# Nanobody design against a Magnetococcales pilus formation protein domain

A proline in a strand sits at the heart of this site, offering a nonpolar ring to lean on and a backbone carbonyl to bond with. The target is the pilus formation protein N-terminal domain-containing protein of a Magnetococcales bacterium, and the binder is a nanobody (VHH). Structures and outcomes alike are computational, coming from prediction and not from an assay.

Target sequence: MISVTQKIRAGLAVLVIGMGSARADGVLTPAHGGKMVESHGQRLELTVRESTVDLFLADHGNQPISAMGATGKVVFLVNGKRVETAINPAGENRLSGNAPEAVTGFSSAVITVERDGKPLSARISATH

Starting nanobody: EVQLVESGGGLVQAGGSLRLSCVASGISLSGYGSAWYRQPPGNERDWVATIYKSYTNYADSVKGRFTVSRDNAKNTLYLQMNSLEPEDTATYYCWDSKNKIWGQGTLVTVSS

Numbering runs sequentially along each chain, not by an antibody scheme. The proline is target Pro89, whose backbone takes hydrogen bonds from binder Trp47 and Thr50. The binder's framework residues Tyr37, Arg45 and Trp102 gather around Met68 in a target loop. Each mutant is built on, and compared with, the best design so far, called the working design.

## 1. G33S/S97G/K100R

Binder Gly33 (CDR1) grazes target Asn88, and binder Ser97 (CDR3) grazes target Thr71 and Asn88. Lys100, also in CDR3, hydrogen-bonds to target Thr71 and forms a salt bridge with Glu114.

The mutant ranks far lower and docks differently. Its Ser33 bonds to the target's Pro89 backbone, and its Gly97 backbone to target Arg94. Arg100 pairs with target Asp54 but lies near Arg49 and Arg94, whose like charges may offset that gain.

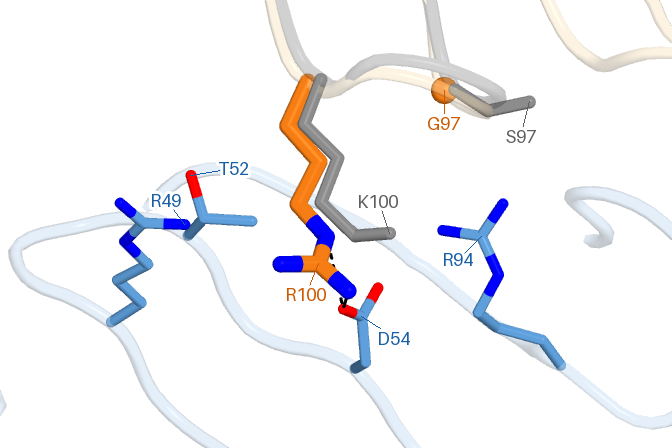
K100R and S97G appear near target Arg49, Asp54 and Arg94, with the old binder laid onto the new pose (old side chains gray, new ones orange, target blue). Dashes in these pictures mark polar contacts in a single prediction; some don't hold up in repeat predictions, and the text doesn't count them.

## 2. G33F/Y55R/S97R

Binder Tyr55 (CDR2) lies along target Ser96, Gly97 and Asn98, hydrogen-bonding to the serine. Binder Gly33 and Ser97 make only glancing contact.

This combination ranks far lower, with no reliable pose. Two small residues become bulky beside target Asn88, so crowding is a plausible cause.

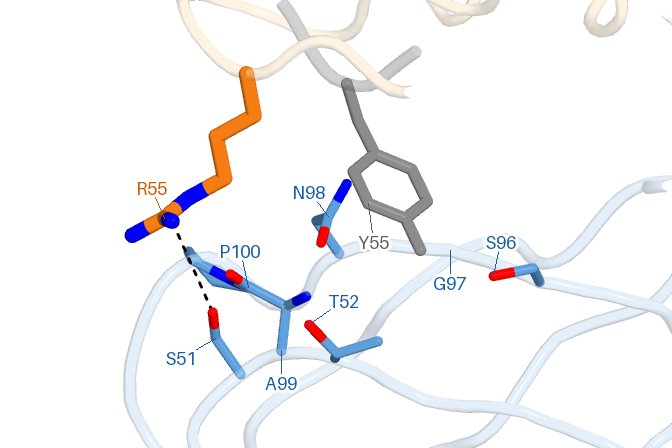
Y55R is shown with target Ser96, Gly97 and Asn98.

## 3. T50Y/Y52W/Y55P

All three substitutions fall in CDR2, where Thr50 bonds to the target's Pro89 backbone, Tyr52 rests on target Ala86, and Tyr55 covers target Ser96 to Asn98.

The ranking falls steeply, and the model cannot place the binder with confidence. Larger rings may not fit at 50 and 52, and proline has no side-chain hydrogen bond to offer.

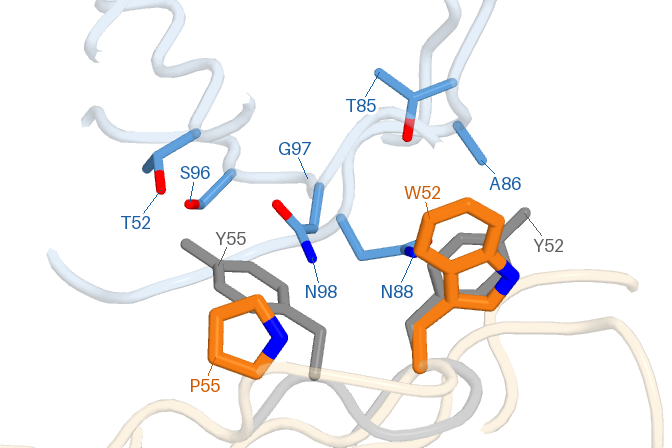
Y52W and Y55P are overlaid on the earlier pose near target Ala86, Asn88 and Ser96.

## 4. Y52R/N57L/K100I

Binder Tyr52 contacts target Ala86, and Lys100 pairs with target Glu114. CDR2's Asn57 brushes target Arg94 and Ser96.

The result ranks well below the working design, and its docking is uncertain. Isoleucine cannot form a salt bridge, and arginine is probably a poor partner for alanine's methyl group.

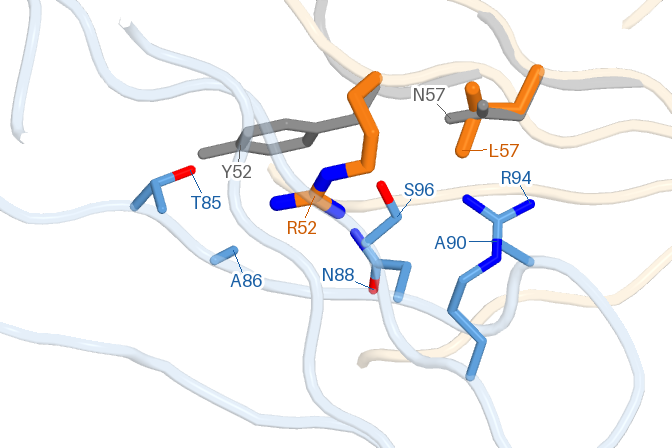
Y52R and N57L, laid onto the earlier pose, are drawn with target Ala86, Arg94 and Ser96.

## 5. G33T/Y52F/N57R

Binder Gly33 and Asn57 lightly touch target Asn88 and Arg94 respectively, while Tyr52 sits against target Ala86.

A much lower ranking follows, without a dependable pose. Phenylalanine keeps the ring, but the lost hydroxyl, a branched residue at 33 or a positive charge near target Arg94 could each be responsible.

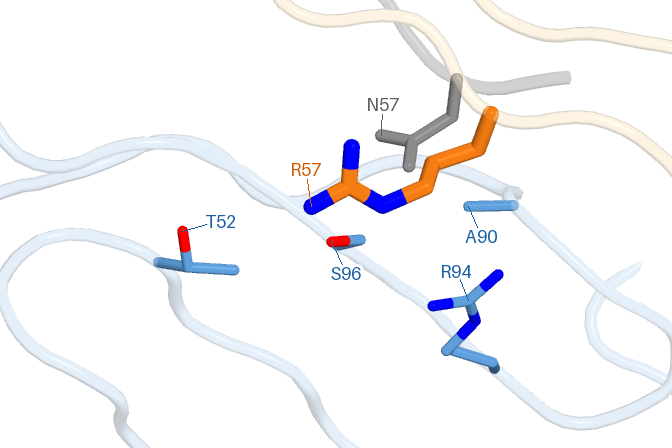
N57R is shown beside target Arg94 and Ser96.

## 6. Y55H/W95Q/K100H

CDR3's Trp95 spans target Gly69, Thr71 and Pro89. Binder Tyr55 bonds to target Ser96, and Lys100 to target Thr71 and Glu114.

The mutant ranks far lower, and no trustworthy complex emerges. Glutamine lacks the broad face that tryptophan lays across the site, and histidine, short and mostly neutral, is unlikely to sustain the salt bridge.

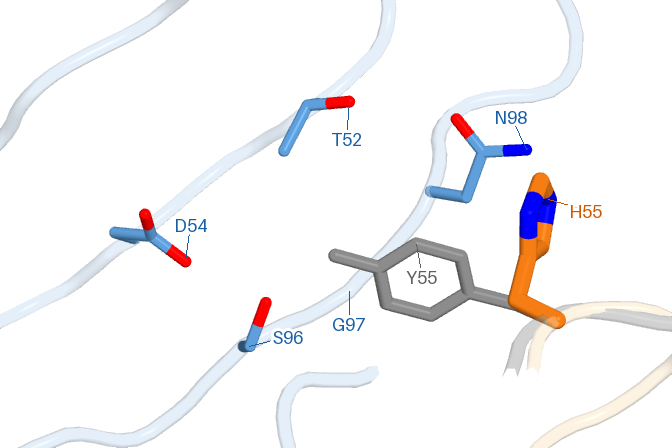
Y55H is superposed on the earlier pose beside target Ser96, Gly97 and Asn98.

## 7. G33H/Y52I/W95N

Binder Gly33, Tyr52 and Trp95 all meet one target strand, at Asn88, Ala86 and Pro89 respectively.

Together the substitutions rank much lower and leave the pose unresolved. Two aromatic contacts are given up, which may matter on a surface of small side chains.

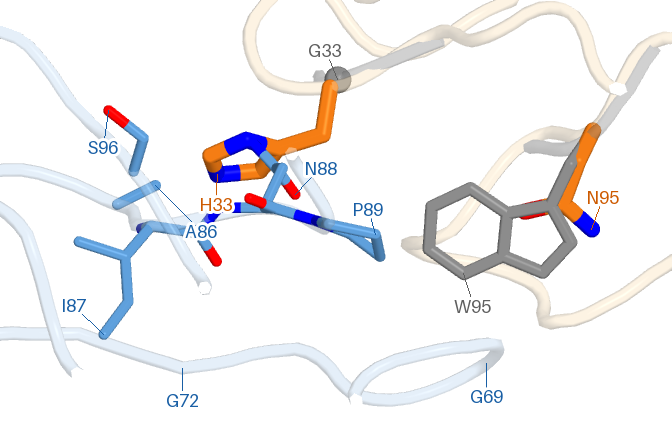
W95N and G33H are set on the earlier pose near target Gly69, Asn88 and Pro89.

## 8. G33K/Y55F/S97D

Binder Tyr55 hydrogen-bonds to target Ser96, while binder Gly33 and Ser97 just reach target Asn88.

This mutant lands far below the working design, with no credible docking. Phenylalanine lacks the hydroxyl, and two new charges beside a neutral patch may be costly to bury.

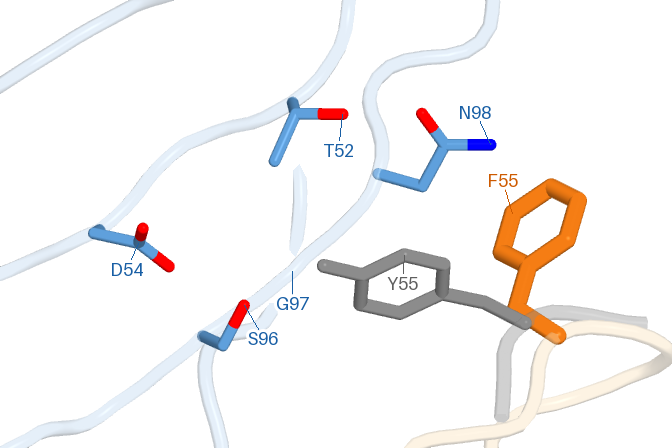
Y55F, laid onto the earlier pose, faces target Ser96, Gly97 and Asn98.

## 9. G33N/N57Y/W95L

Binder Trp95 covers target Gly69, Thr71 and Pro89. Binder Gly33 skims target Asn88, and Asn57 skims target Arg94 and Ser96.

The ranking drops sharply, and the placement is unreliable. Leucine is nonpolar but may cover too little of tryptophan's patch, though the added bulk at 33 and 57 is also suspect.

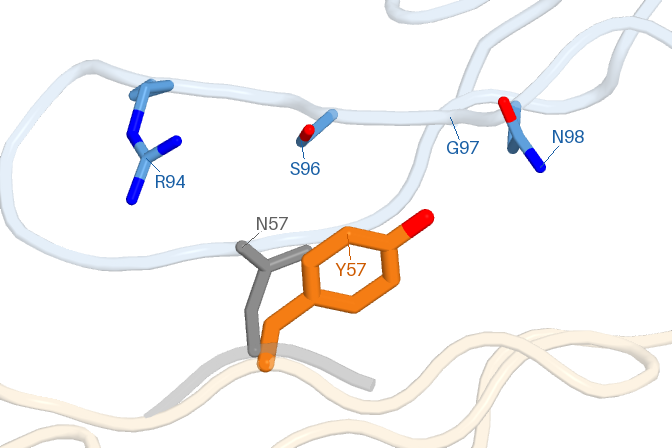
N57Y is overlaid on the earlier pose near target Arg94 and Ser96.

## 10. G33K/Y52D/S97K

Binder Tyr52 leans on target Ala86, with binder Gly33 and Ser97 at the fringe of target Asn88.

These substitutions rank far lower and yield no settled pose. They bring three charges to an uncharged stretch of the target, which probably cannot compensate for the water they would shed.

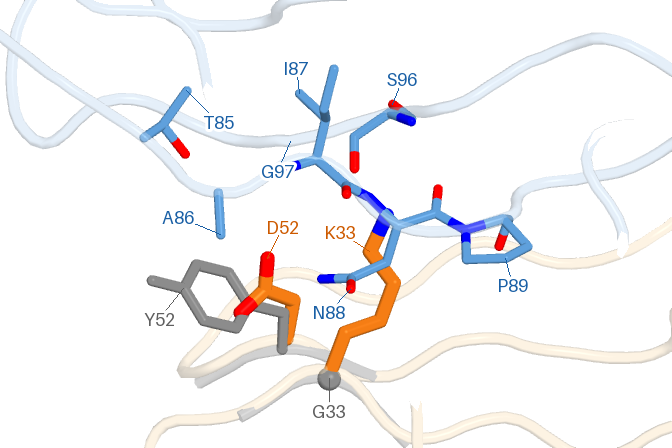
Y52D and G33K are placed on the earlier pose beside target Ala86, Asn88 and Pro89.

## 11. G33M/T50N/Y55D

Binder Thr50 bonds to the target's Pro89 backbone, Tyr55 lies over target Ser96 to Asn98, and Gly33 grazes target Asn88.

The design ranks much lower, its docking in doubt. Asparagine may not reproduce threonine's bonding geometry, methionine may crowd the strand, and aspartate offers little surface for packing.

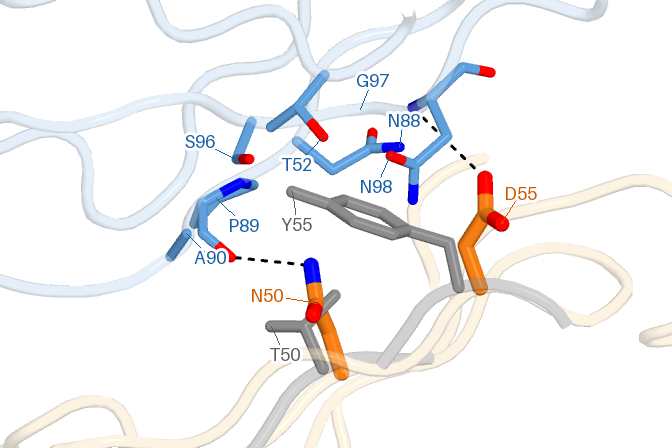
Y55D and T50N are shown with target Pro89, Ser96 and Asn98.

## 12. G33A/Y55Q/K98N

Binder Gly33 hardly reaches target Asn88, and Tyr55 bonds to target Ser96 while covering Gly97 and Asn98. The binder's Lys98 (CDR3) has no stable contact.

This mutant ranks higher and becomes the working design. Ala33 now packs against target Asn88, its methyl perhaps filling a small gap. Gln55 gives up target Ser96, keeps touching Gly97 and Asn98, and hydrogen-bonds to the Asn98 backbone, a partner well suited to a flexible amide. The binder's own Asn98 still makes no lasting contact. No single substitution can be credited.

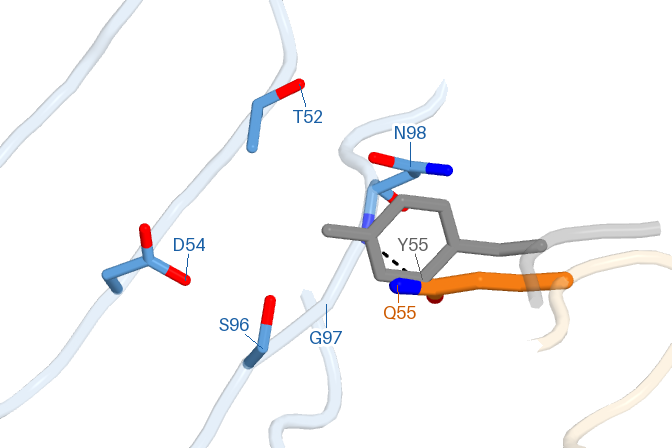
Y55Q is shown against target Ser96, Gly97 and Asn98.

## 13. S30D/Y32G/S97G

CDR1's Ser30 and Tyr32 have no persistent contact with the target, and binder Ser97 only brushes target Thr71.

The ranking rises, and all three substitutions carry forward into the working design. Binder Asp30 and Gly32 make no steady contact either, and binder Gly97 still only brushes target Thr71, so contacts do not explain the gain. The glycines may let the loops settle differently. S97G also appears in the much lower-ranked mutant 1, so its effect may depend on its company.

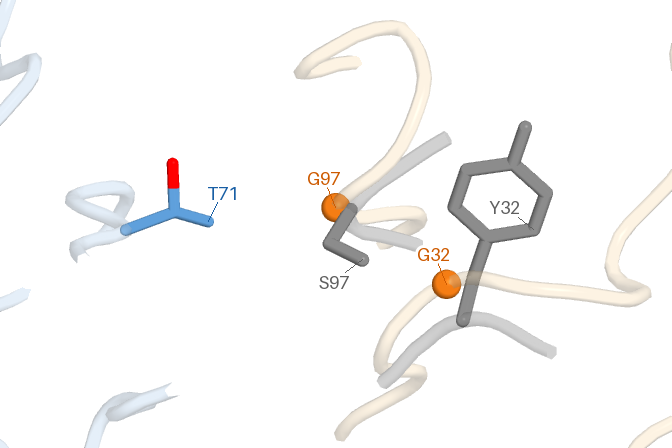
The view of S97G and Y32G includes target Thr71.

## 14. D30S/A33G/Q55S

Binder Asp30 has no regular contact, Ala33 presses on target Asn88, and Gln55 bonds to the backbone of target Asn98.

The mutant ranks far lower. Binder Gly33 is back to grazing target Asn88. Ser55 hydrogen-bonds to target Asn98 but loses the packing and the backbone bond, while Lys100 picks up packing against target Glu114. Thinner contact at 33 and 55 is a likely cause, though the reversal at 30 may contribute.

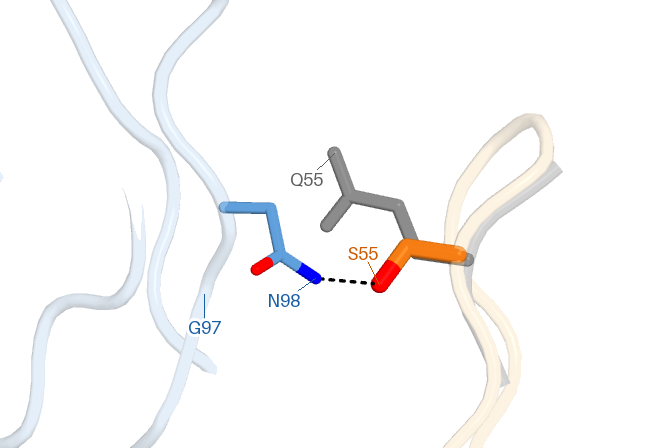
Q55S is drawn beside target Gly97 and Asn98.

## 15. T50M/Q55W/K100Y

Each residue replaced makes a hydrogen bond: binder Thr50 to target Pro89, Gln55 to target Asn98, and Lys100 to target Thr71, alongside its Glu114 salt bridge.

Far lower is where this design ranks, and no firm pose is found. Large, mostly nonpolar side chains probably cannot replace those directional interactions.

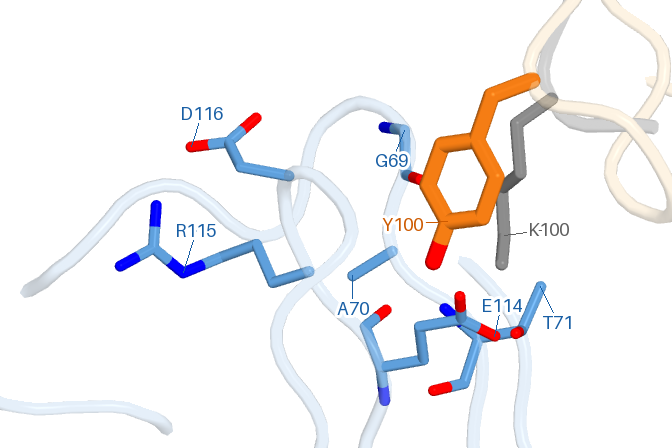
K100Y is superposed on the earlier pose near target Thr71 and Glu114.

## 16. A33S/Y52G/N57L

Binder Ala33 sits against target Asn88 and Tyr52 against target Ala86, while Asn57 skims target Ser96.

The ranking is much lower. Binder Ser33 both touches and hydrogen-bonds to target Asn88, Leu57 reaches target Ala90, and Lys100 adds packing on target Glu114, but Gly52 loses hold of the target. The new contacts apparently fail to make up for the missing ring, although its effect is not isolated.

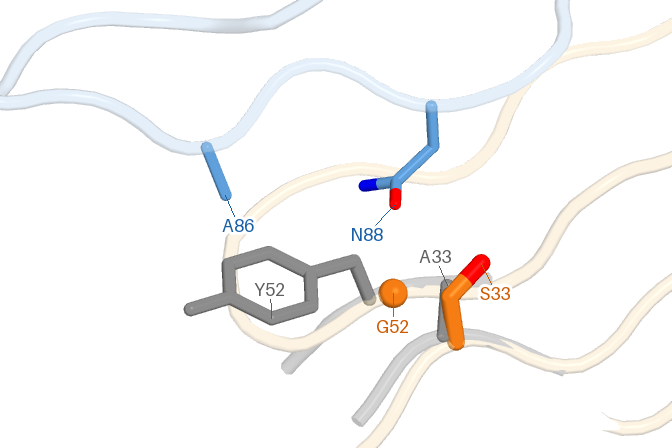
A33S and Y52G are shown with target Ala86 and Asn88.

## 17. T50D/Y52V/N57Y

Within CDR2, Thr50 bonds to the target's Pro89 backbone, Tyr52 covers target Ala86, and Asn57 lightly meets target Ser96.

This set ranks far beneath the working design, with no convincing complex. A charged aspartate cannot donate a hydrogen bond to a carbonyl, and valine may be too short to reach target Ala86.

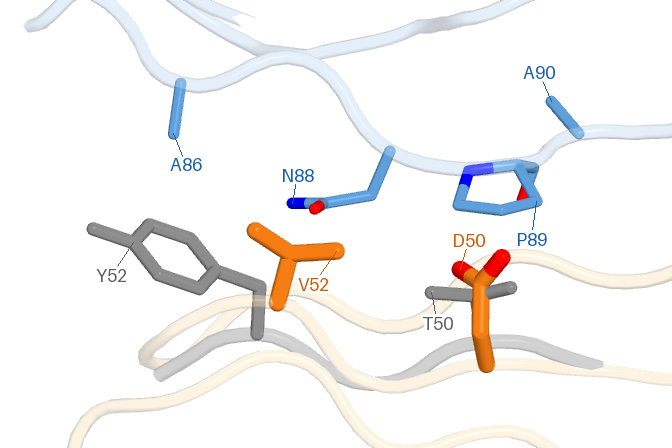
T50D and Y52V are laid onto the earlier pose beside target Ala86 and Pro89.

## 18. A33M/G97A/K100R

Binder Ala33 contacts target Asn88, binder Gly97 grazes target Thr71, and Lys100 engages target Thr71 and Glu114.

The substitutions rank far lower, and the docking is unclear. Arginine keeps the charge but may not match lysine's fit between its two partners. Methionine could also be too large at 33.

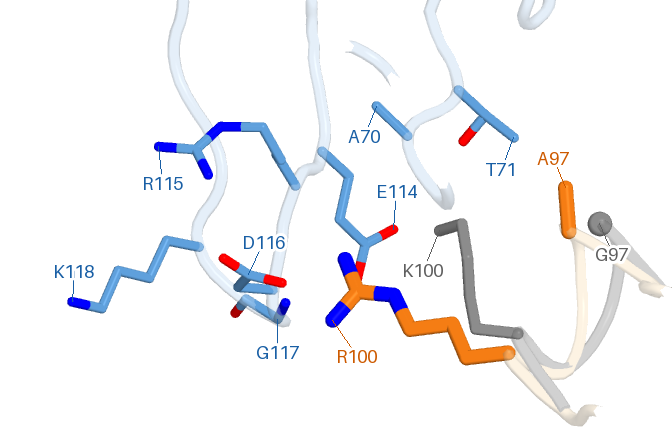
K100R and G97A are overlaid on the earlier pose near target Thr71 and Glu114.

## 19. Y52V/N57G/G97A

Binder Tyr52 rests on target Ala86, while binder Asn57 and Gly97 make faint contact with target Ser96 and Thr71 respectively.

The mutant ranks much lower and lacks a reliable pose. Losing the ring at 52 is a plausible cause, as is altered loop flexibility at 57 and 97.

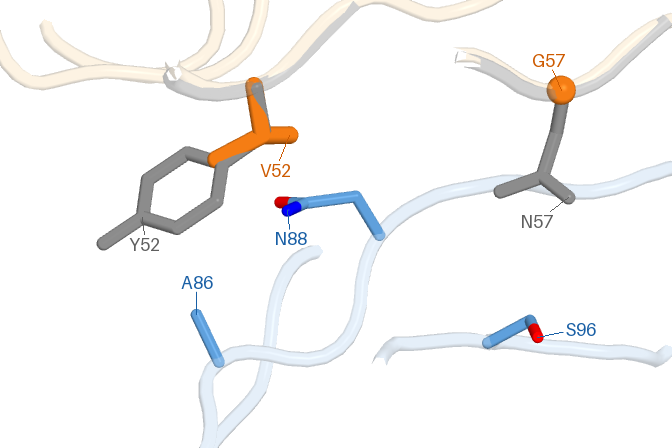
Y52V and N57G are set on the earlier pose near target Ala86, Asn88 and Ser96.

## What the target wants from a binder

The best design is mutant 13, which carries S30D/Y32G/G33A/Y55Q/S97G/K98N. It ranks far higher than the start, and its interface is predicted with confidence.

Final nanobody: EVQLVESGGGLVQAGGSLRLSCVASGISLDGGASAWYRQPPGNERDWVATIYKSQTNYADSVKGRFTVSRDNAKNTLYLQMNSLEPEDTATYYCWDGNNKIWGQGTLVTVSS

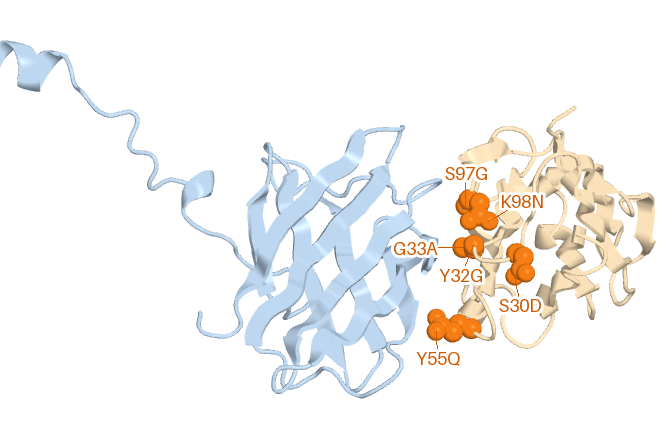
The final complex shows the target in pale blue, the binder in pale orange, and side chains that differ from the start as orange spheres.

The predictions favor broad aromatic side chains over the target's small residues: binder Trp95 across Gly69, Thr71 and Pro89, and binder Tyr52 on Ala86. They also favor precise polar partners, with binder Thr50 at the target's Pro89 backbone, Gln55 at the target's Asn98 backbone, and Lys100 between target Thr71 and Glu114. Binder position 33 appears to suit alanine against target Asn88.

The framework supplies the rest, with Trp47 on target Pro89 to Gly91 and Tyr37, Arg45 and Trp102 around target Met68. These residues are never varied here, so their importance is inferred from contacts alone.

The predictions argue against bulk or charge at binder positions 33 and 97, and every mutant that replaces binder Thr50, Tyr52, Asn57, Trp95 or Lys100 ranks far lower, even when the swap is conservative. Because substitutions always come in threes, these preferences describe combinations and leave each position's share uncertain.